Shaping a nanobody against formate dehydrogenase

How can one binder meet nonpolar side chains, exposed backbone and both kinds of charge on the same small surface? That is the problem posed by this site on formate dehydrogenase from Gammaproteobacteria. A loop offers valine, proline and isoleucine, while the adjoining helix presents glutamate, asparagine, histidine, arginine and phenylalanine.

Target sequence: MKVSESSVEHLVKMANQIVANVPAITPEARIENAAAHMKRFWTPVMTAKLKEHASHGAGELSPEAVRAVGLV

Starting nanobody: QVQLVESGGGLVQPGGSLRLSCAASGITDNYNYMGWYRQAPGKQRELVARSYFGASPEYADSVKGRFTISRDNDKSTVYLQMNSLKPEDTAVYYCNILIFNPETAKWESSWGQGTQVTVSS

A model of the two together, with the target as the first chain:
């Protein structure tokens, strides 16, 4: 089991997928809707891990996912 | 099963106003996106307005400043206030709801029966 990769790398993939799939027409709505989705379904531990990762460089997070994480 | 009940359509003169309502039943919480689409004869169905969870509403360019979508979460109801109506607003207006299915990780769409709005002198 790759707990460390599942913790951070998995969260990155999930955030990018959430942004890609939430209903929205404009980027602004997509970012806000993605943030709302993460607030609803993610635990505080998950959000803290992804925010910590993003603070050291966005890496593989899409630009919209970076912005969505900033709103969580 | 999710059901949508639309009301408020009718015949109105240019410059008039109408208020559409759409009540949803069979939903478990307020985490959904409700909106209005319209379809004129021979045209494709187009988005008019959509209310989002948390985000600002979105409007078609042709209705901005004239139409306002609002939502009463306690009643699972979305409203469309239509002011300064024009003949080109004549269409069947459909309520739509998008609900997230956590088992499939997909957004699922349901539609109302439609309500006719006719703007004619």
């Amino acid at each position: 089991m790759k707990v460390s990769e599942s913790s951070v790398e998995h969260l990155v993939k999930m955030a990018n997928q959430i942004v890609a799939n939430v209903p929205a027409i404009t980027p602004e709505a997509r970012i806000e809707n993605a943030a709302a989705h993460m607030k609803r379904f993610w635990t505080p531990v998950m959000t803290a891990k992804l925010k910590e990762h993003a603070s050291h460089g966005a890496g593989e997070l899409s630009p919209e996912a970076v912005r969505a994480v900033g709103l969580v | 099963q999710v059901q949508l009940v639309e009301s408020g359509g009718g015949l109105v003169q240019p410059g008039g106003s109408l208020r559409l309502s759409c009540a949803a039943s069979g939903i478990t919480d307020n985490y959904n996106y409700m909106g209005w689409y319209r379809q004129a004869p021979g045209k494709q169905r187009e988005l008019v307005a959509r209310s989002y969870f948390g985000a600002s509403p979105e409007y078609a360019d042709s209705v901005k400043g004239r139409f306002t979508i609002s939502r009463d979460n306690d009643k699972s109801t979305v409203y469309l206030q239509m002011n300064s109506l024009k003949p080109e607003d004549t269409a069947v207006y459909y309520c739509n709801i998008l609900i997230f299915n956590p088992e499939t990780a997909k957004w699922e769409s349901s539609w109302g029966q439609g309500t006719q709005v006719t703007v004619s002198s």

Residues are numbered sequentially along each chain, without an antibody numbering scheme. All structures and binding effects here are computed, and would need experiments to confirm them.

The nanobody has three binding loops, CDR1 to CDR3. Initially, its Y31, F53 and F100 lie against the target helix between A36 and F41, and its D29 forms a salt bridge with target R40. Binder Y33, L98 and W107 gather around target P23. Each candidate makes one or more replacements in the running best, which at first is the starting nanobody.

1. What does Y33Q in CDR1 do? Prediction: The candidate binds worse. Binder Y33 rests against target P23 and N33, whereas glutamine makes a hydrogen bond to N33 and leaves P23. Packing also disappears between binder E58 and target I25, and between binder W107 and target V22. In this setting, the new polar contact apparently does not repay the lost packing. The starting design remains the running best.

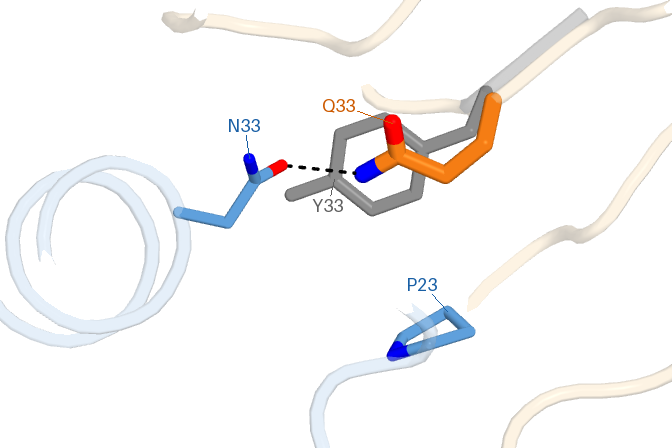
Y33Q beside target P23 and N33, with the old side chain in gray, the new one in orange and target residues in blue. Here and below, any dashes link polar atoms that lie close in one sampled model; the text counts only contacts that most of the models share.

2. How does L98I in CDR3 fare? Prediction: This candidate comes out ahead. Leucine and isoleucine both lie against target P23, a suitable partner for a nonpolar side chain. Branching closer to the backbone may alter the fit, but the unchanged contact does not explain the gain. L98I is carried forward.

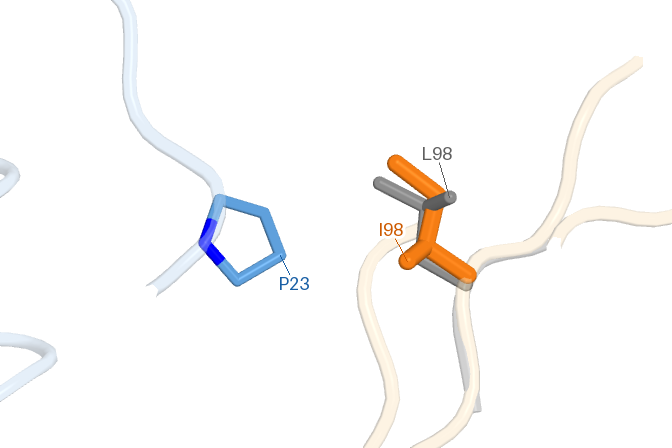
L98I next to target P23.

3. What follows from pairing Y31S in CDR1 with F53Y in CDR2? Prediction: Affinity is expected to decrease sharply. Binder Y31 hydrogen-bonds to target H37 and lies against H37, R40 and F41, while binder F53 covers target A36. Serine removes a broad ring, and tyrosine adds a hydroxyl near a nonpolar contact. Either could matter, but the candidate cannot be placed reliably on the target. Neither replacement is kept.

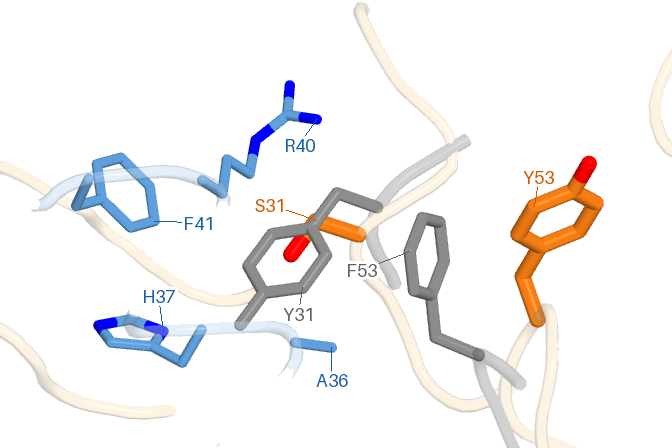
Y31S and F53Y laid onto the earlier pose, with target A36, H37, R40 and F41.

4. What about Y31W together with F100Y in CDR3? Prediction: The pair is expected to make a much weaker binder. In the running best, binder Y31 and F100 share target H37 and F41. Both replacements stay aromatic but add bulk and change the hydrogen-bonding groups. Crowding is one possible cause, though there is no dependable model of the new complex. The running best stands.

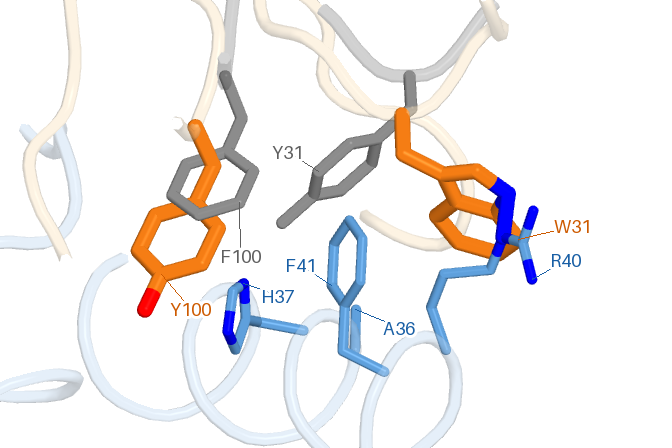
Y31W and F100Y near target A36, H37, R40 and F41.

5. How do Y31N, Y33Q and F53E act together across CDR1 and CDR2? Prediction: The candidate is expected to bind more tightly. The nanobody shifts on the target. Binder N31 retains the hydrogen bond to target H37 and the contact with F41, while binder Q33 now rests on target P23 and hydrogen-bonds to its backbone. Binder E53 trades phenylalanine's contact with target A36 for packing and a salt bridge with the positively charged R40.

Nearby, binder D29 loses its salt bridge to target R40, while binder N30 gains a backbone hydrogen bond to that arginine and touches target F41. Binder Y52 leaves target A24 and the I25 backbone and reaches A36. Y33Q alone is unfavorable in candidate 1, so its effect may depend on its neighbors, or they may outweigh it. No single replacement can take the credit, and all three enter the running best.

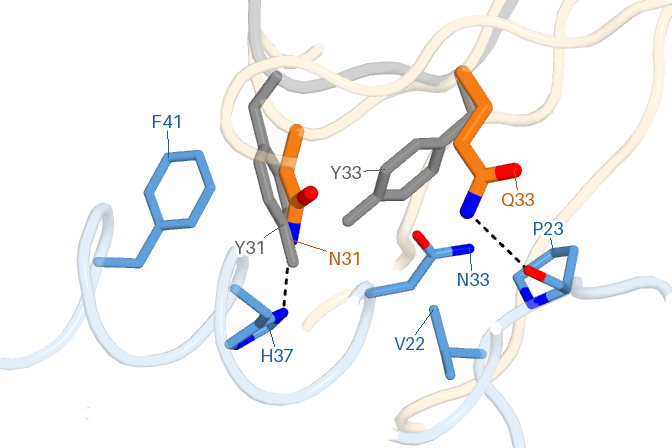
Y31N and Y33Q, with the old binder laid onto the new pose beside target V22, P23, N33, H37 and F41.

6. What happens with R50M in CDR2 and A105L in CDR3? Prediction: This candidate falls far behind. Binder R50 lies against target P23, and binder A105 touches target Q17 while its backbone hydrogen-bonds to N21. Methionine removes a charge, and leucine needs more room than alanine. The new binding arrangement is uncertain, and the two effects cannot be separated. Both are dropped.

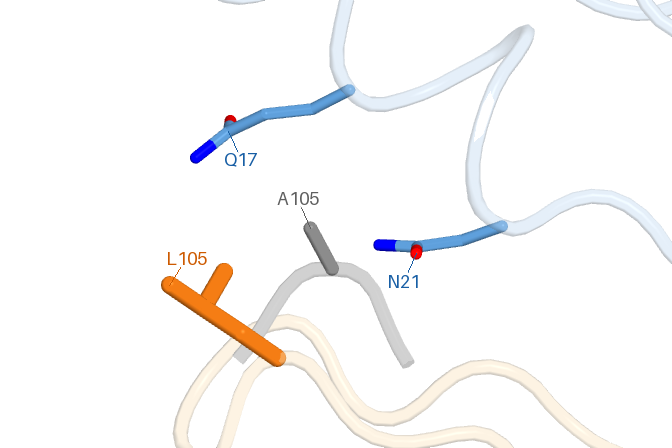
A105L laid onto the earlier pose, with target Q17 and N21.

7. What is the effect of Y52R, E53D and Y59L, all in CDR2? Prediction: Much weaker binding is expected. Binder Y52 spans target N33, A36 and H37, binder E53 pairs with target R40, and binder Y59 only grazes target I25. Arginine puts a flexible, positive chain in place of a ring, and aspartate keeps the negative charge but shortens its reach. No convincing pose emerges to show which matters, and the running best is unchanged.

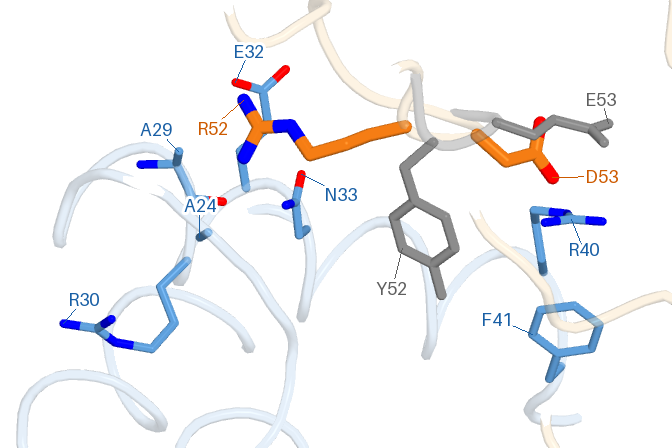
Y52R and E53D laid onto the earlier pose, among target residues including E32, N33, R40 and F41.

8. Where do Y52H, A105L and W107M leave the design? Prediction: It comes out far behind. Besides changing binder Y52 on the helix and A105 near target Q17, this candidate removes the CDR3 tryptophan that covers target N21, V22 and P23 and hydrogen-bonds to the N21 backbone. Methionine has neither its flat surface nor its ring NH. The new contacts are unresolved, so no one replacement can be blamed. None is retained.

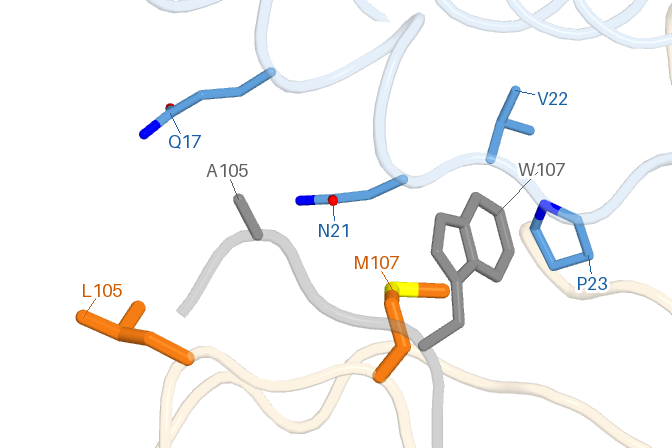
W107M and A105L laid onto the earlier pose, with target Q17, N21, V22 and P23.

9. How does N31L combine with G54I in CDR2? Prediction: Computed affinity drops steeply. Leucine cannot make the side-chain hydrogen bond from binder N31 to target H37. Binder G54 just brushes target A36, and isoleucine there adds bulk and restricts the backbone. Both explanations are plausible, but the candidate has no trustworthy pose in which to check them. It is set aside.

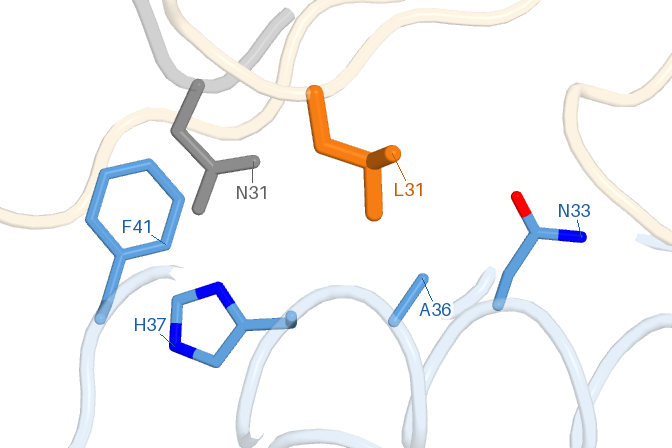
N31L with target N33, A36, H37 and F41.

10. What does Y52H do on its own? Prediction: The nanobody is expected to bind far more weakly. Histidine is smaller and more polar than tyrosine, and may fail to cover target N33, A36 and H37 in the same way. Its own contacts cannot be assigned with confidence, but here the loss traces to a single replacement. The running best keeps Y52.

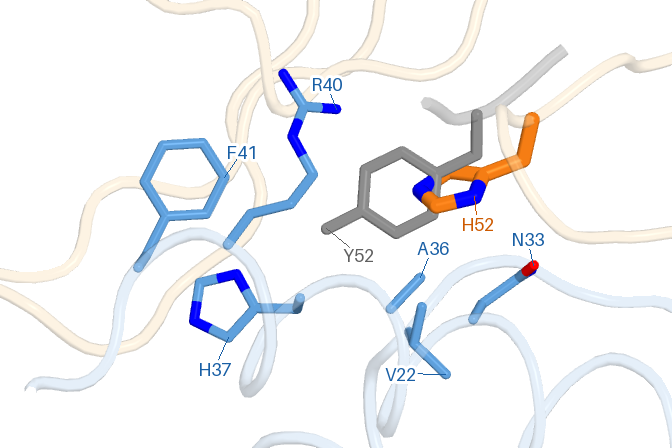
Y52H among target residues including N33, A36 and H37.

11. What comes of N31Y with A55G in CDR2? Prediction: The candidate trails by a wide margin. Tyrosine is the original residue at binder position 31, but may no longer fit beside target H37 and F41 after the shift in candidate 5. Glycine removes the methyl group of binder A55, which sits against target E32 and N33, and may loosen the loop. With no settled pose, the cause stays open. Neither replacement goes forward.

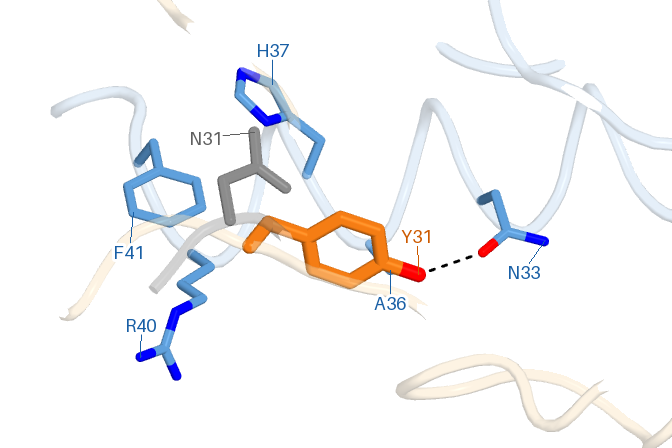
N31Y beside target N33, A36, H37, R40 and F41.

12. How do N31E, S56Y and F100S, one in each loop, compare with the running best? Prediction: They are expected to give a much weaker binder. Binder N31 and F100 both meet target H37, while binder S56 hydrogen-bonds to target E32 through backbone and side chain. The replacements add a charge, enlarge a small polar residue and remove a ring. Any of these could disturb the helix contacts, and the candidate's placement is uncertain. All are discarded.

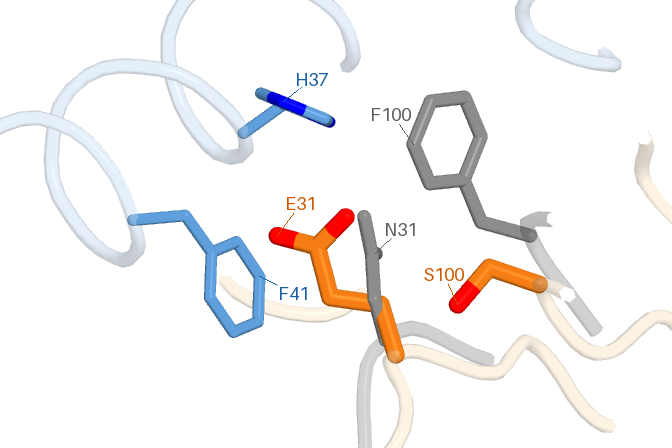
N31E and F100S laid onto the earlier pose, with target H37 and F41.

13. What if the replacements are N31T, R50S and S56P? Prediction: Modelled affinity decreases greatly. Threonine may not reach target H37 as asparagine does, and serine offers target P23 less surface than arginine. Proline has neither a backbone NH nor a hydroxyl to donate to target E32. These are inferences from the old contacts, since no reliable new ones are available. The running best holds.

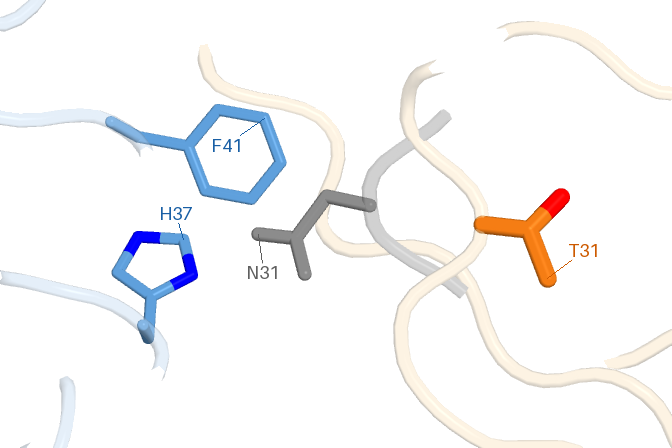
N31T next to target H37 and F41.

14. What results from Y59F with I98L? Prediction: The candidate is expected to bind better. Binder position 59 loses a hydroxyl and still only skims target I25, while position 98 returns to leucine and still rests on target P23. The contacts do not explain the gain. Because candidate 2 favors isoleucine in an earlier setting, crediting Y59F is tempting, but no candidate isolates it. Both replacements join the running best.

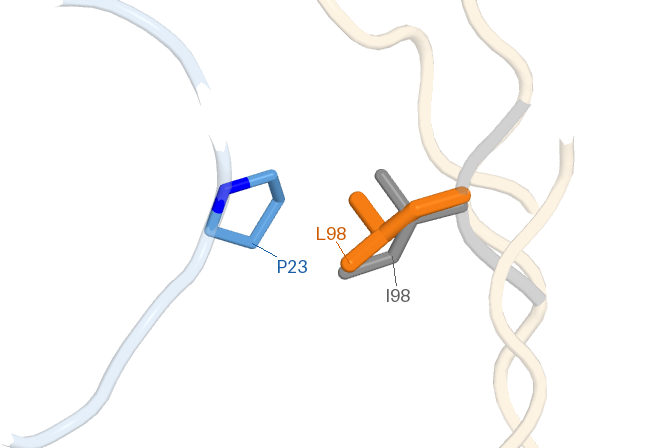
I98L beside target P23.

15. How does F59W affect the design? Prediction: Computed affinity stays about the same. The larger ring remains at the fringe of target I25, so its extra surface seems to go unused. Binder Y52 loses contact with target H37 without an evident overall cost. The running best retains F59.

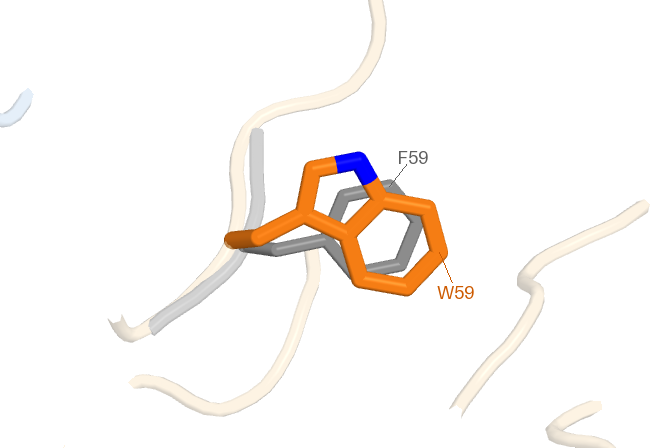
F59W, with no target residue close enough to be drawn.

16. What does T104V in CDR3 change? Prediction: The candidate is expected to bind far worse. Binder T104 makes only glancing contact with target N21, and valine has no consistent target contact. So small a difference does not account for the loss. Valine swaps threonine's hydroxyl for a methyl group, so an effect on loop shape or solvation is possible. T104 stays.

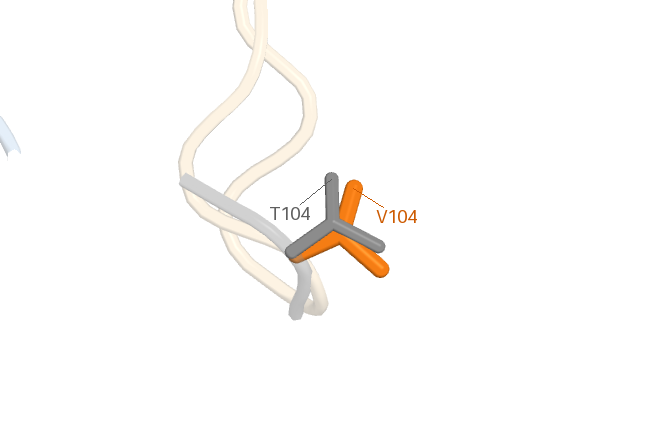
T104V, with no target residue near enough to be shown.

17. And how does S56N fare? Prediction: It comes out roughly level with the running best. Asparagine preserves both the backbone and side-chain hydrogen bonds to target E32 and adds some packing against it. Either small donor appears to suit this carboxylate. The running best keeps S56.

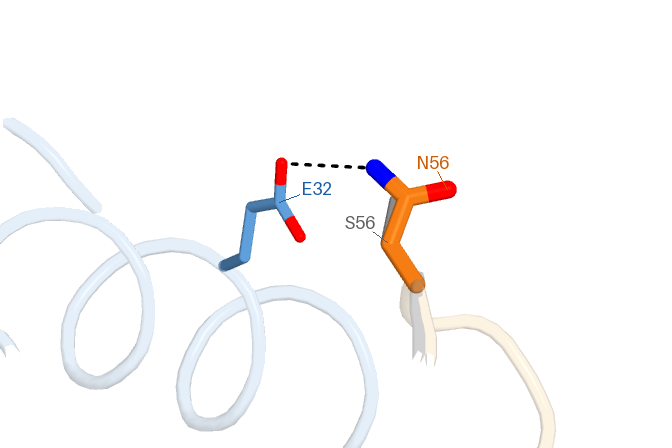
S56N beside target E32.

The overall best is candidate 14, which is predicted to bind far better than the starting nanobody and has a confidently modelled interface. It carries Y31N, Y33Q, F53E and Y59F, with position 98 back at leucine.

Final nanobody: QVQLVESGGGLVQPGGSLRLSCAASGITDNNNQMGWYRQAPGKQRELVARSYEGASPEFADSVKGRFTISRDNDKSTVYLQMNSLKPEDTAVYYCNILIFNPETAKWESSWGQGTQVTVSS

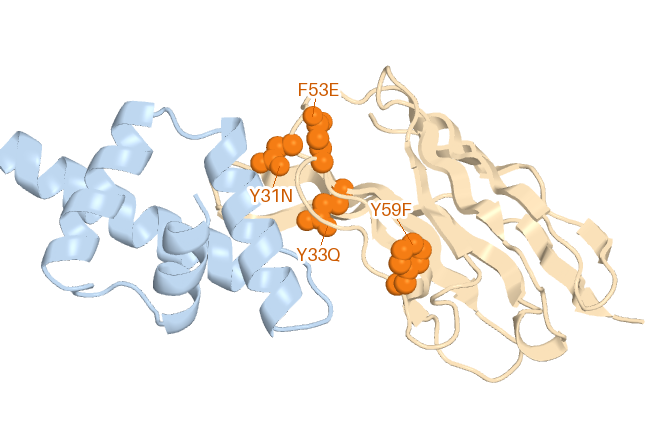
The final complex, with the target in pale blue, the binder in pale orange and side chains that differ from the start as orange spheres.

What does this target want from a binder? Along the helix, the predictions favor polar partners set beside aromatic packing. Binder N31 hydrogen-bonds to target H37, and acidic E53 and the N30 backbone engage target R40, an arrangement that arrives as a package with binder Q33. Binder Y52 covers target N33, A36 and H37, with binder A55 and F100 also resting on this helix. At binder position 56, either serine or asparagine serves target E32.

Around the target loop, the favored design relies largely on packing. Binder Q33, R50, L98 and the broad ring of W107 surround target P23, framework L47 meets target I25, and binder E58 hydrogen-bonds to the I25 backbone. The small binder A105 sits against target Q17, while peripheral position 59 accepts phenylalanine or tryptophan.

The predictions argue most directly against Y52H and T104V, each very costly alone. They also disfavor every tested combination that replaces binder N31, R50, A105 or W107, though the individual effects remain unknown. Overall, they favor keeping the helix-facing group together and treating even lightly contacting loop residues with care.